# Nanobody substitutions at a β-sheet surface of VPS26B

VPS26B is a component of retromer, the complex that sorts membrane proteins at endosomes. The target here is a bird (Neognathae) sequence that may cover only part of the protein. The site lies on β-strands, where aromatic and aliphatic side chains sit among charged and polar ones.

Target sequence: KDLARPGEFTQSQTFDFEFTHVEKPYESYTGQNVKLRYFLRATVSRRLNDVVKEMDIVVHTLSTYPELNSSIKMEVGIEDCLHIEFEYNKSKYHLKDVIVGKIYFLLVRIKIKHMEIDIIKRETTGTGPNVYHENDTIAKYEIMDGAPVRGESIPIRLFLAGYELTPTMRDINKKFSVRYYLNLVLIDEEERRYFKQQEVVLWRKGDIVRKSMSHQAAIASQRFEGTSSHTEAKTPSQPAENNGRQ

Starting nanobody sequence: EVQLVESGGGVVQPGRSLRLSCAASGFTLSDNALHWVRQAPGKGLEWIGYIIFFGETDYNPSLKSLVTISRDDSTNTLYLQMNSLRAEDTAIYYCAKAPANIAAPGGIDLLAYWGKGTLVTVSS

Co-folded model of the target and the binder:
Amino acid sequence: KDLARPGEFTQSQTFDFEFTHVEKPYESYTGQNVKLRYFLRATVSRRLNDVVKEMDIVVHTLSTYPELNSSIKMEVGIEDCLHIEFEYNKSKYHLKDVIVGKIYFLLVRIKIKHMEIDIIKRETTGTGPNVYHENDTIAKYEIMDGAPVRGESIPIRLFLAGYELTPTMRDINKKFSVRYYLNLVLIDEEERRYFKQQEVVLWRKGDIVRKSMSHQAAIASQRFEGTSSHTEAKTPSQPAENNGRQ
Amino acid sequence: EVQLVESGGGVVQPGRSLRLSCAASGFTLSDNALHWVRQAPGKGLEWIGYIIFFGETDYNPSLKSLVTISRDDSTNTLYLQMNSLRAEDTAIYYCAKAPANIAAPGGIDLLAYWGKGTLVTVSS
């Protein structure tokens, strides 16, 4: 959108603009190998060099509680050595949720010295034979630093609010995915590692109170204030520089 | 039932590269620890390395610069890439699995399921 005709600016000027009905099908994302950005770009065209300024806009995808959210129950067993059953209370968690679970020790003939749950983020890029994975351990949550005994039940309470998490993103524009795993790890006195991973779905809880939506709209309506320049602004839902969506 | 079948061995010239395969069945590779182990003629077992969930690997320090372990989860196949092969790399190469989800560096004593092995001969 052109905000001013060609000419000479001798004083600071302010130009109003509006973009309506902007398509935002995906959440903003910045990862190790991929970025999905929304931004405004103002360009002042000059004979020698253009003056360009960008302002990023953070887009979040908001959801409500899922209708189906079954617990996850799993086993880890090593014949005559270790048999545990464990569960996480849900398969889908909002970003500030609490993961509640428990571990039952049905058979323990080894001495466990450490137990933890790791939160692992897996960023996947590419398609077909050229798929690349980037794993990032977001958190290590110590469950117990001691020796469980047969018949013991150990509770799990993992608060997600303290970590930098983004929602699960699956097959975004056929270019990337972001998936999360909980990885149960037990370590015995001989430094042997026993592990079991489980994918969970993370989602961003929507705020039903309009105050939060009004605040984000107010931030998005804050605009470039005038400079001594010919200014052009644009708000595409998928900037061509990021992934080429409209 | 757990089965492991190695392939890709044979005669190869010194300095060349070779990739060995291990077809796995009866379990999911990404849920397990998989190891490569070799045995040179007249020698004991030598641990090469392992791969566990999400592709995390660890290697025998003496071999670390020469080998790479990878896997293809879609075909449930484990790989060992060997580079700059030397005569001392002549050995029977095995893929092996610990029971369940257990791993330790150098943990040959943990390995309960073994393939039959594939012979690699490095000779000019």

All structures and binding outcomes described here are computed predictions, and none has been measured. Residues are numbered sequentially along each chain, not by an antibody scheme. Each design is made from the baseline, the best variant so far, and is compared with it. Substitutions are always in the nanobody, whose binding loops are CDR1, CDR2 and CDR3.

## The loops around target Phe195 and Arg122

The first design has isoleucine in place of Asn32 in CDR1, asparagine in place of Phe53 in CDR2 and glutamine in place of Ala103 in CDR3. Asn32 has no lasting contact, Phe53 rests against target Ile120, Asn183, Phe195 and Gln197, and Ala103 shares a backbone hydrogen bond with target Arg193. The modelled interaction gets much weaker, and the starting sequence remains the baseline. No reliable bound arrangement emerges, so the loss of the aromatic ring is only one possible cause.

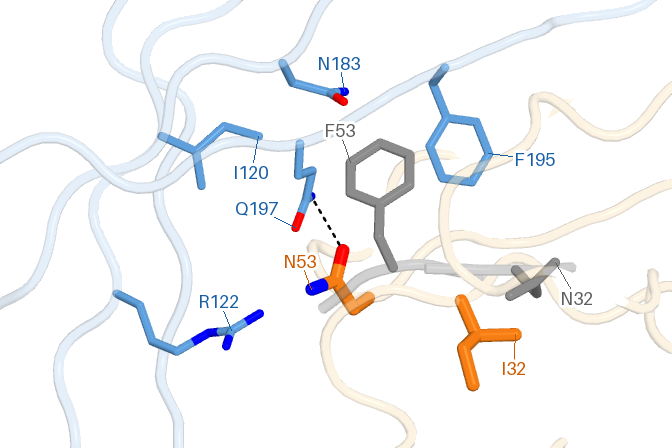
Asparagine in place of Phe53 and isoleucine in place of Asn32 near target Ile120, Phe195 and Gln197, with old side chains gray, new ones orange and target residues blue. These views use one predicted model apiece and draw its polar contacts as dashes; the description keeps to bonds found in a majority of the models.

The next design puts aspartate in place of Gly55, a CDR2 residue with no consistent partner on the target. This is predicted to be highly beneficial and becomes the baseline. Asp55 only grazes target Arg122, so direct contacts do not explain the size of the gain. Attraction between opposite charges, or a less flexible loop, may contribute.

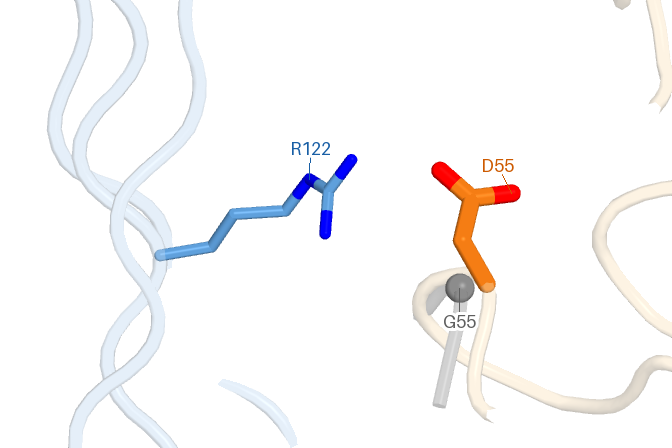
Aspartate in place of Gly55, shown with target Arg122.

In CDR3, Asn101 lies against target Phe195 and hydrogen-bonds to it backbone to backbone. With glutamate in place of Asn101, the modelled interaction gets weaker, so asparagine stays. Glu101 keeps the backbone bond, touches target Val76 and forms a salt bridge with target Lys196, but no longer packs against Phe195. The new ion pair may be worth less than the fit of the shorter, neutral amide.

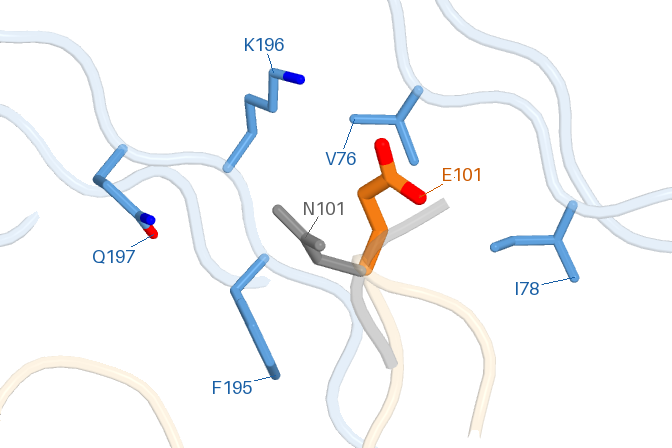
Glutamate in place of Asn101, with target Val76, Phe195 and Lys196.

## Target Arg192 and Arg193

Another design has aspartate in place of Tyr50, a CDR2 residue that brushes target Arg193. The substitution is predicted to be neutral and is not carried forward. Asp50 finds no stable partner. Binder Glu56 loses its salt bridge to target Arg193 and binder Ala104 leaves target Arg192, while binder Leu110 gains contact with target Tyr194. These shifts do not clearly explain the unchanged outcome.

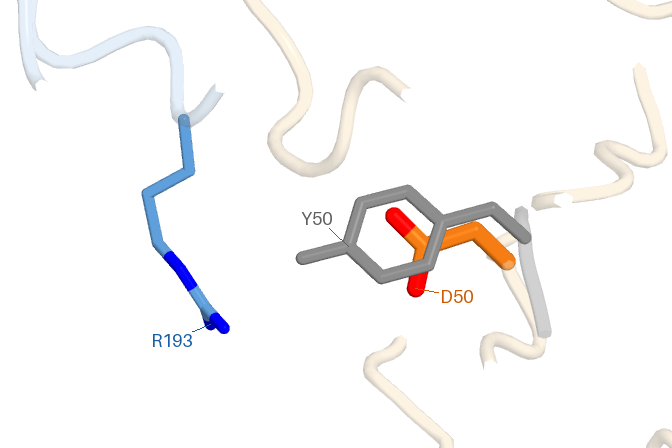
Aspartate in place of Tyr50, shown with target Arg193.

Asp109 in CDR3 forms a salt bridge with target Arg192. Glycine in place of Asp109 is predicted to be deleterious, and the baseline stands. The bridge disappears, as does the packing of neighbouring Leu110 against the same arginine. The carboxylate probably helps hold Arg192 where the leucine can reach it, although glycine may also loosen the loop.

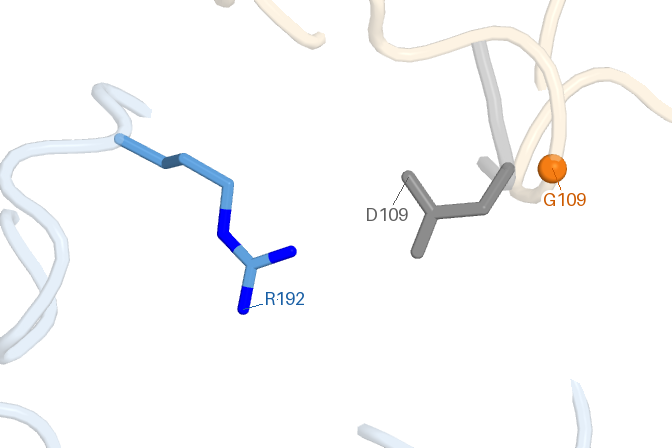
Glycine in place of Asp109, shown with target Arg192.

## Target Val76 to Ile78 and the strand carrying Tyr194

The next design combines lysine in place of Asp31 in CDR1, methionine in place of Ile52 in CDR2 and tyrosine in place of Ala100 in CDR3. Asp31 has no regular contact in this baseline, Ile52 leans on target Phe195, and Ala100 skims target Val76, Gly77 and Ile78. The set is predicted to be strongly deleterious and is dropped. The nanobody can no longer be placed with confidence, leaving no contacts to interpret. Crowding by the tyrosine is plausible, but any of the substitutions could be responsible.

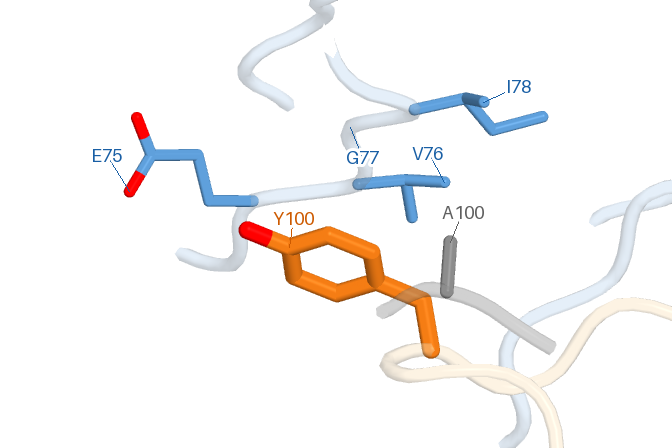
Tyrosine in place of Ala100, with target Glu75, Val76, Gly77 and Ile78.

A different combination has tyrosine in place of Asp55 and, in CDR3, arginine in place of Pro99 and isoleucine in place of Ala100. The old residues make light contact with target Arg122, Gly77 and the Val76 to Ile78 stretch, respectively. Here the modelled interaction gets weaker, and none of the changes is kept. Tyr55 meets target His133, Arg99 grazes target Gly77 and Glu79, and Ile100 packs against target Val76, Ile78 and Tyr194. However, binder Ile102 loses target Ile78, and binder framework residue Arg71 comes close to target Arg122. Removing an acid near these positive charges may outweigh the added packing.

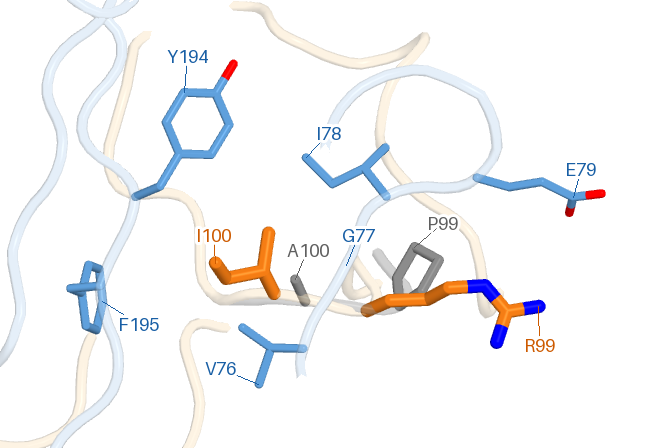
Isoleucine in place of Ala100 and arginine in place of Pro99, with target Val76, Gly77, Ile78, Glu79 and Tyr194.

Next come glutamine in place of Glu56, tryptophan in place of Ala103 and glutamate in place of Leu110. In CDR2, Glu56 pairs with target Arg193. In CDR3, Ala103 bonds to the backbone of that arginine and lies against it and target Phe195, while Leu110 rests on target Arg192. The modelled interaction becomes far weaker, so the baseline is retained. Trp103 and Glu110 keep their predecessors' contacts, but the salt bridges from binder positions 56 and 109 both vanish. Their loss is a likely cause, though the share of each substitution is unknown.

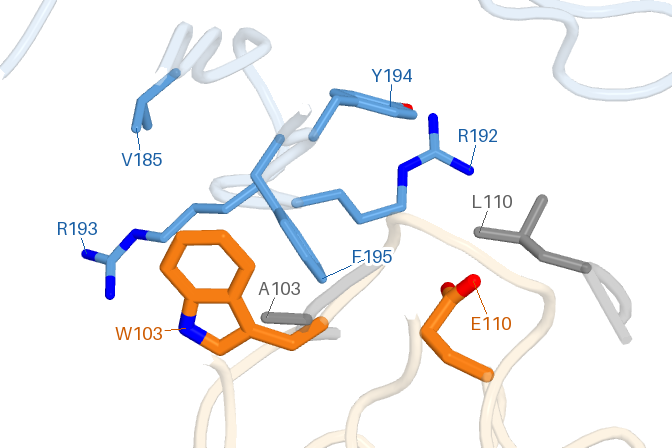
Tryptophan in place of Ala103 and glutamate in place of Leu110, with target Arg192, Arg193, Tyr194 and Phe195.

## The surface around target Phe195 and Gln197

The following design has tyrosine in place of Phe53, whose ring contacts target Asn183, Phe195 and Gln197. The modelled interaction gets stronger, and Tyr53 joins Asp55 in the baseline. The ring keeps these partners and adds packing and a hydrogen bond with target Arg193. Binder Ile52 also reaches that arginine, and binder Asn101 reaches target Val76. The hydroxyl seems to add a polar contact without sacrificing the existing fit.

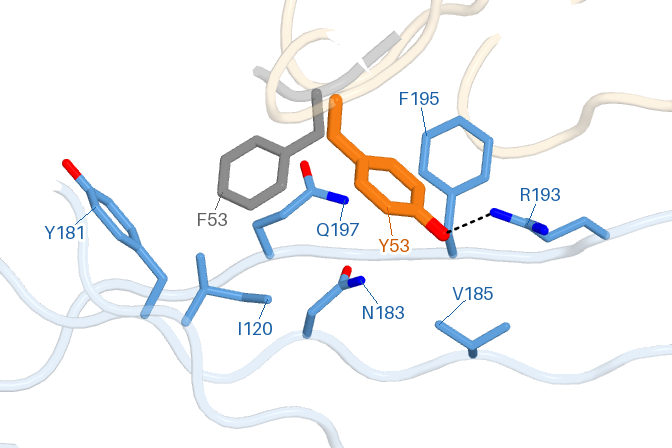
Tyrosine in place of Phe53, with target Asn183, Arg193, Phe195 and Gln197.

Now consider methionine in place of Asp31, valine in place of Asn101 and asparagine in place of Pro105. In this baseline Asp31 forms a salt bridge with target Lys196, Asn101 touches target Val76 and hydrogen-bonds to the backbone of target Phe195, and Pro105 in CDR3 just reaches target Glu191. Together they are predicted to be markedly deleterious and are discarded. Met31 lies against target Gln197, Val101 only brushes target Phe195 and Lys196, and Asn105 has no lasting contact. In CDR2, Ile52 and Tyr53 stop packing against target Arg193, and Phe54 loses its backbone hydrogen bond to target Asn135. Losing the hydrogen bonds at position 101 may unsettle the wider interface, but that change is not isolated.

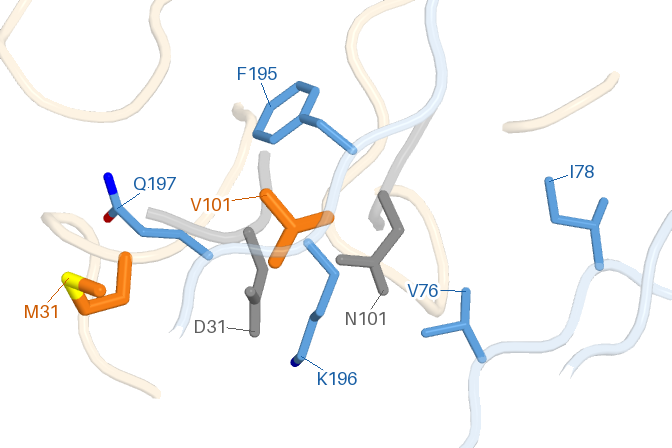
Valine in place of Asn101 and methionine in place of Asp31, with target Val76, Phe195, Lys196 and Gln197.

Another design carries isoleucine in place of Leu34, proline in place of Tyr53 and valine in place of Ile102. Leu34 in CDR1 has no regular target partner, Tyr53 contacts target Asn183, Arg193, Phe195 and Gln197, and Ile102 in CDR3 lies against target Ile78 and Tyr194. The combination is predicted to be beneficial, and all three enter the baseline.

Ile34 still has no partner, Pro53 keeps target Phe195 and Gln197, and Val102 keeps target Tyr194. Binder Asp55 now forms a salt bridge with target Arg122, Ile52 shifts from target Arg193 to Phe195, and Asn101 leaves target Val76. Binder Asp31 trades its salt bridge for a backbone hydrogen bond to target Gln197. A compact, rigid proline may let CDR2 settle differently, although the credit belongs to the whole set.

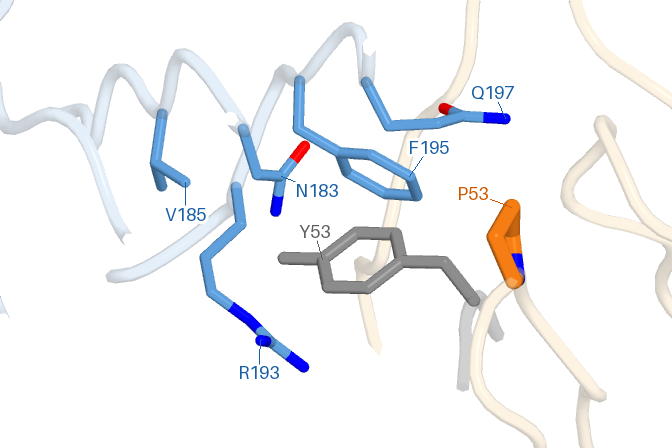
Proline in place of Tyr53, with target Asn183, Arg193, Phe195 and Gln197.

## Where CDR2 and CDR3 meet the adjacent arginines

The next design puts methionine in place of Glu56, the salt-bridge partner of target Arg193. The modelled interaction weakens, and glutamate is retained. Met56 makes no persistent contact. Binder Asp31 gains a hydrogen bond to target Gln197 as Asn101 loses one, and binder Ala33 meets target Phe195. These adjustments apparently cannot replace the charge pair.

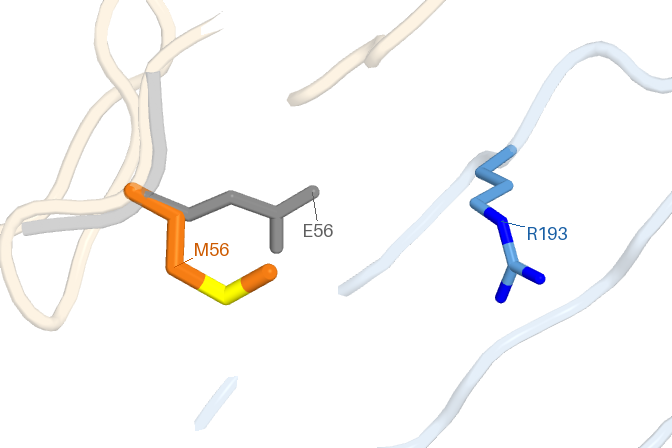
Methionine in place of Glu56, shown with target Arg193.

Phenylalanine in place of Leu110 alters a side chain that rests on target Arg192. The effect is predicted to be neutral, so leucine stays. Phe110 covers the same arginine, while binder Val102 gains contact with target Ile78 and Asp31 adds a hydrogen bond to target Gln197. Arginine offers a hydrocarbon stem and a flat face, which probably suit either nonpolar residue.

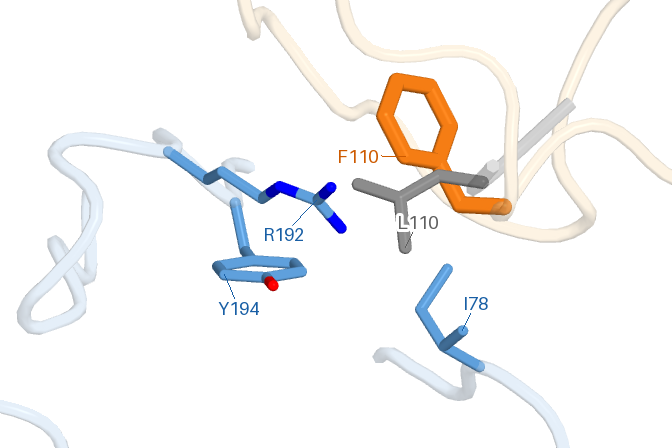
Phenylalanine in place of Leu110, with target Ile78, Arg192 and Tyr194.

Pro53 sits against target Phe195 and Gln197. With lysine in place of Pro53, the modelled interaction gets much weaker, and proline is kept. Lys53 touches target Asn183 and Phe195 but brings its positive charge close to target Arg193. Binder Phe54 also loses contact with target Arg122, and Asp31 loses its backbone bond to target Gln197. Because this position accepts large aromatic rings as well as proline, repulsion is a likelier cause than size.

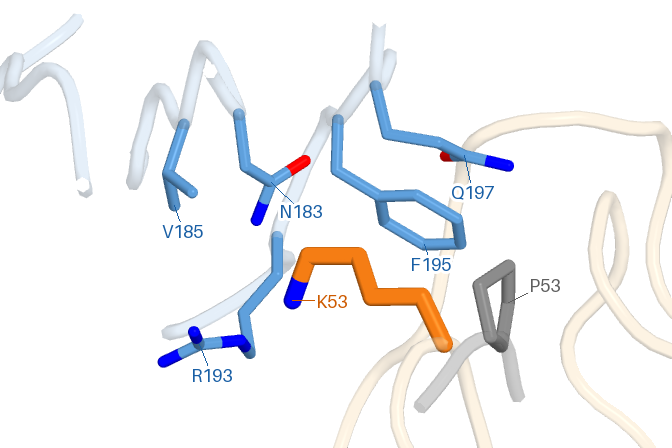
Lysine in place of Pro53, with target Asn183, Arg193, Phe195 and Gln197.

A further design has glutamine in place of Leu110, again at the contact with target Arg192. It is predicted to be strongly deleterious and is not adopted. Gln110 has no stable contact, and contacts shift as far away as CDR2, where Phe54 loses target Arg122 and gains target Asn183. Since leucine and phenylalanine fare alike, this position appears to need a nonpolar surface.

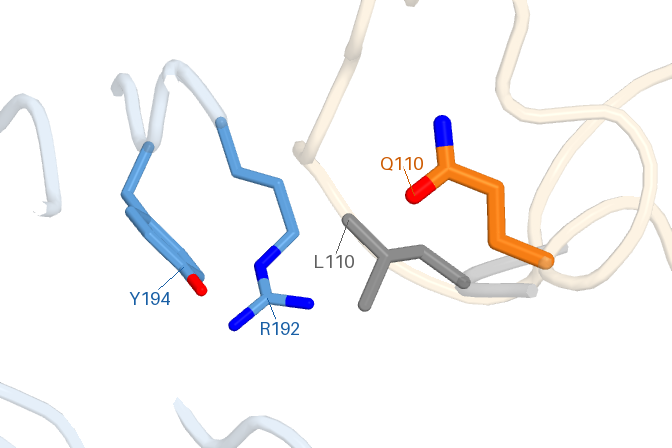
Glutamine in place of Leu110, with target Arg192 and Tyr194.

## The whole interface

The best design overall has isoleucine in place of Leu34, proline in place of Phe53, aspartate in place of Gly55 and valine in place of Ile102. Its modelled interaction is much stronger than that of the starting nanobody, and its interface is predicted with confidence.

Final nanobody sequence: EVQLVESGGGVVQPGRSLRLSCAASGFTLSDNAIHWVRQAPGKGLEWIGYIIPFDETDYNPSLKSLVTISRDDSTNTLYLQMNSLRAEDTAIYYCAKAPANVAAPGGIDLLAYWGKGTLVTVSS

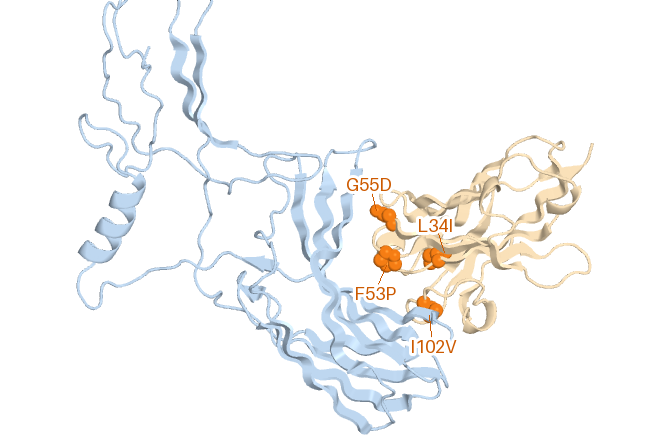
The final complex, with the target pale blue, the nanobody pale orange and side chains that differ from the start as orange spheres.

The predictions favor a binder that meets the target's arginines with well-placed acids: Asp55 for target Arg122, Glu56 for Arg193 and Asp109 for Arg192. Negative charge alone is insufficient, since an acid brings no predicted gain at binder position 50 and a loss at 101.

They also favor a CDR3 whose backbone pairs with the target strand, through Asn101 to Phe195 and Ala103 to Arg193. Nonpolar packing surrounds these bonds. Binder Ile52 and Pro53 cover target Phe195, Phe54 lies against target Ile120, Arg122 and Tyr181, Val102 meets target Tyr194, and leucine or phenylalanine at 110 covers target Arg192.

The changes to avoid, according to the predictions, are a positive charge at binder position 53, a polar side chain at 110, replacement of Asn101 and removal of the acids that face the arginines.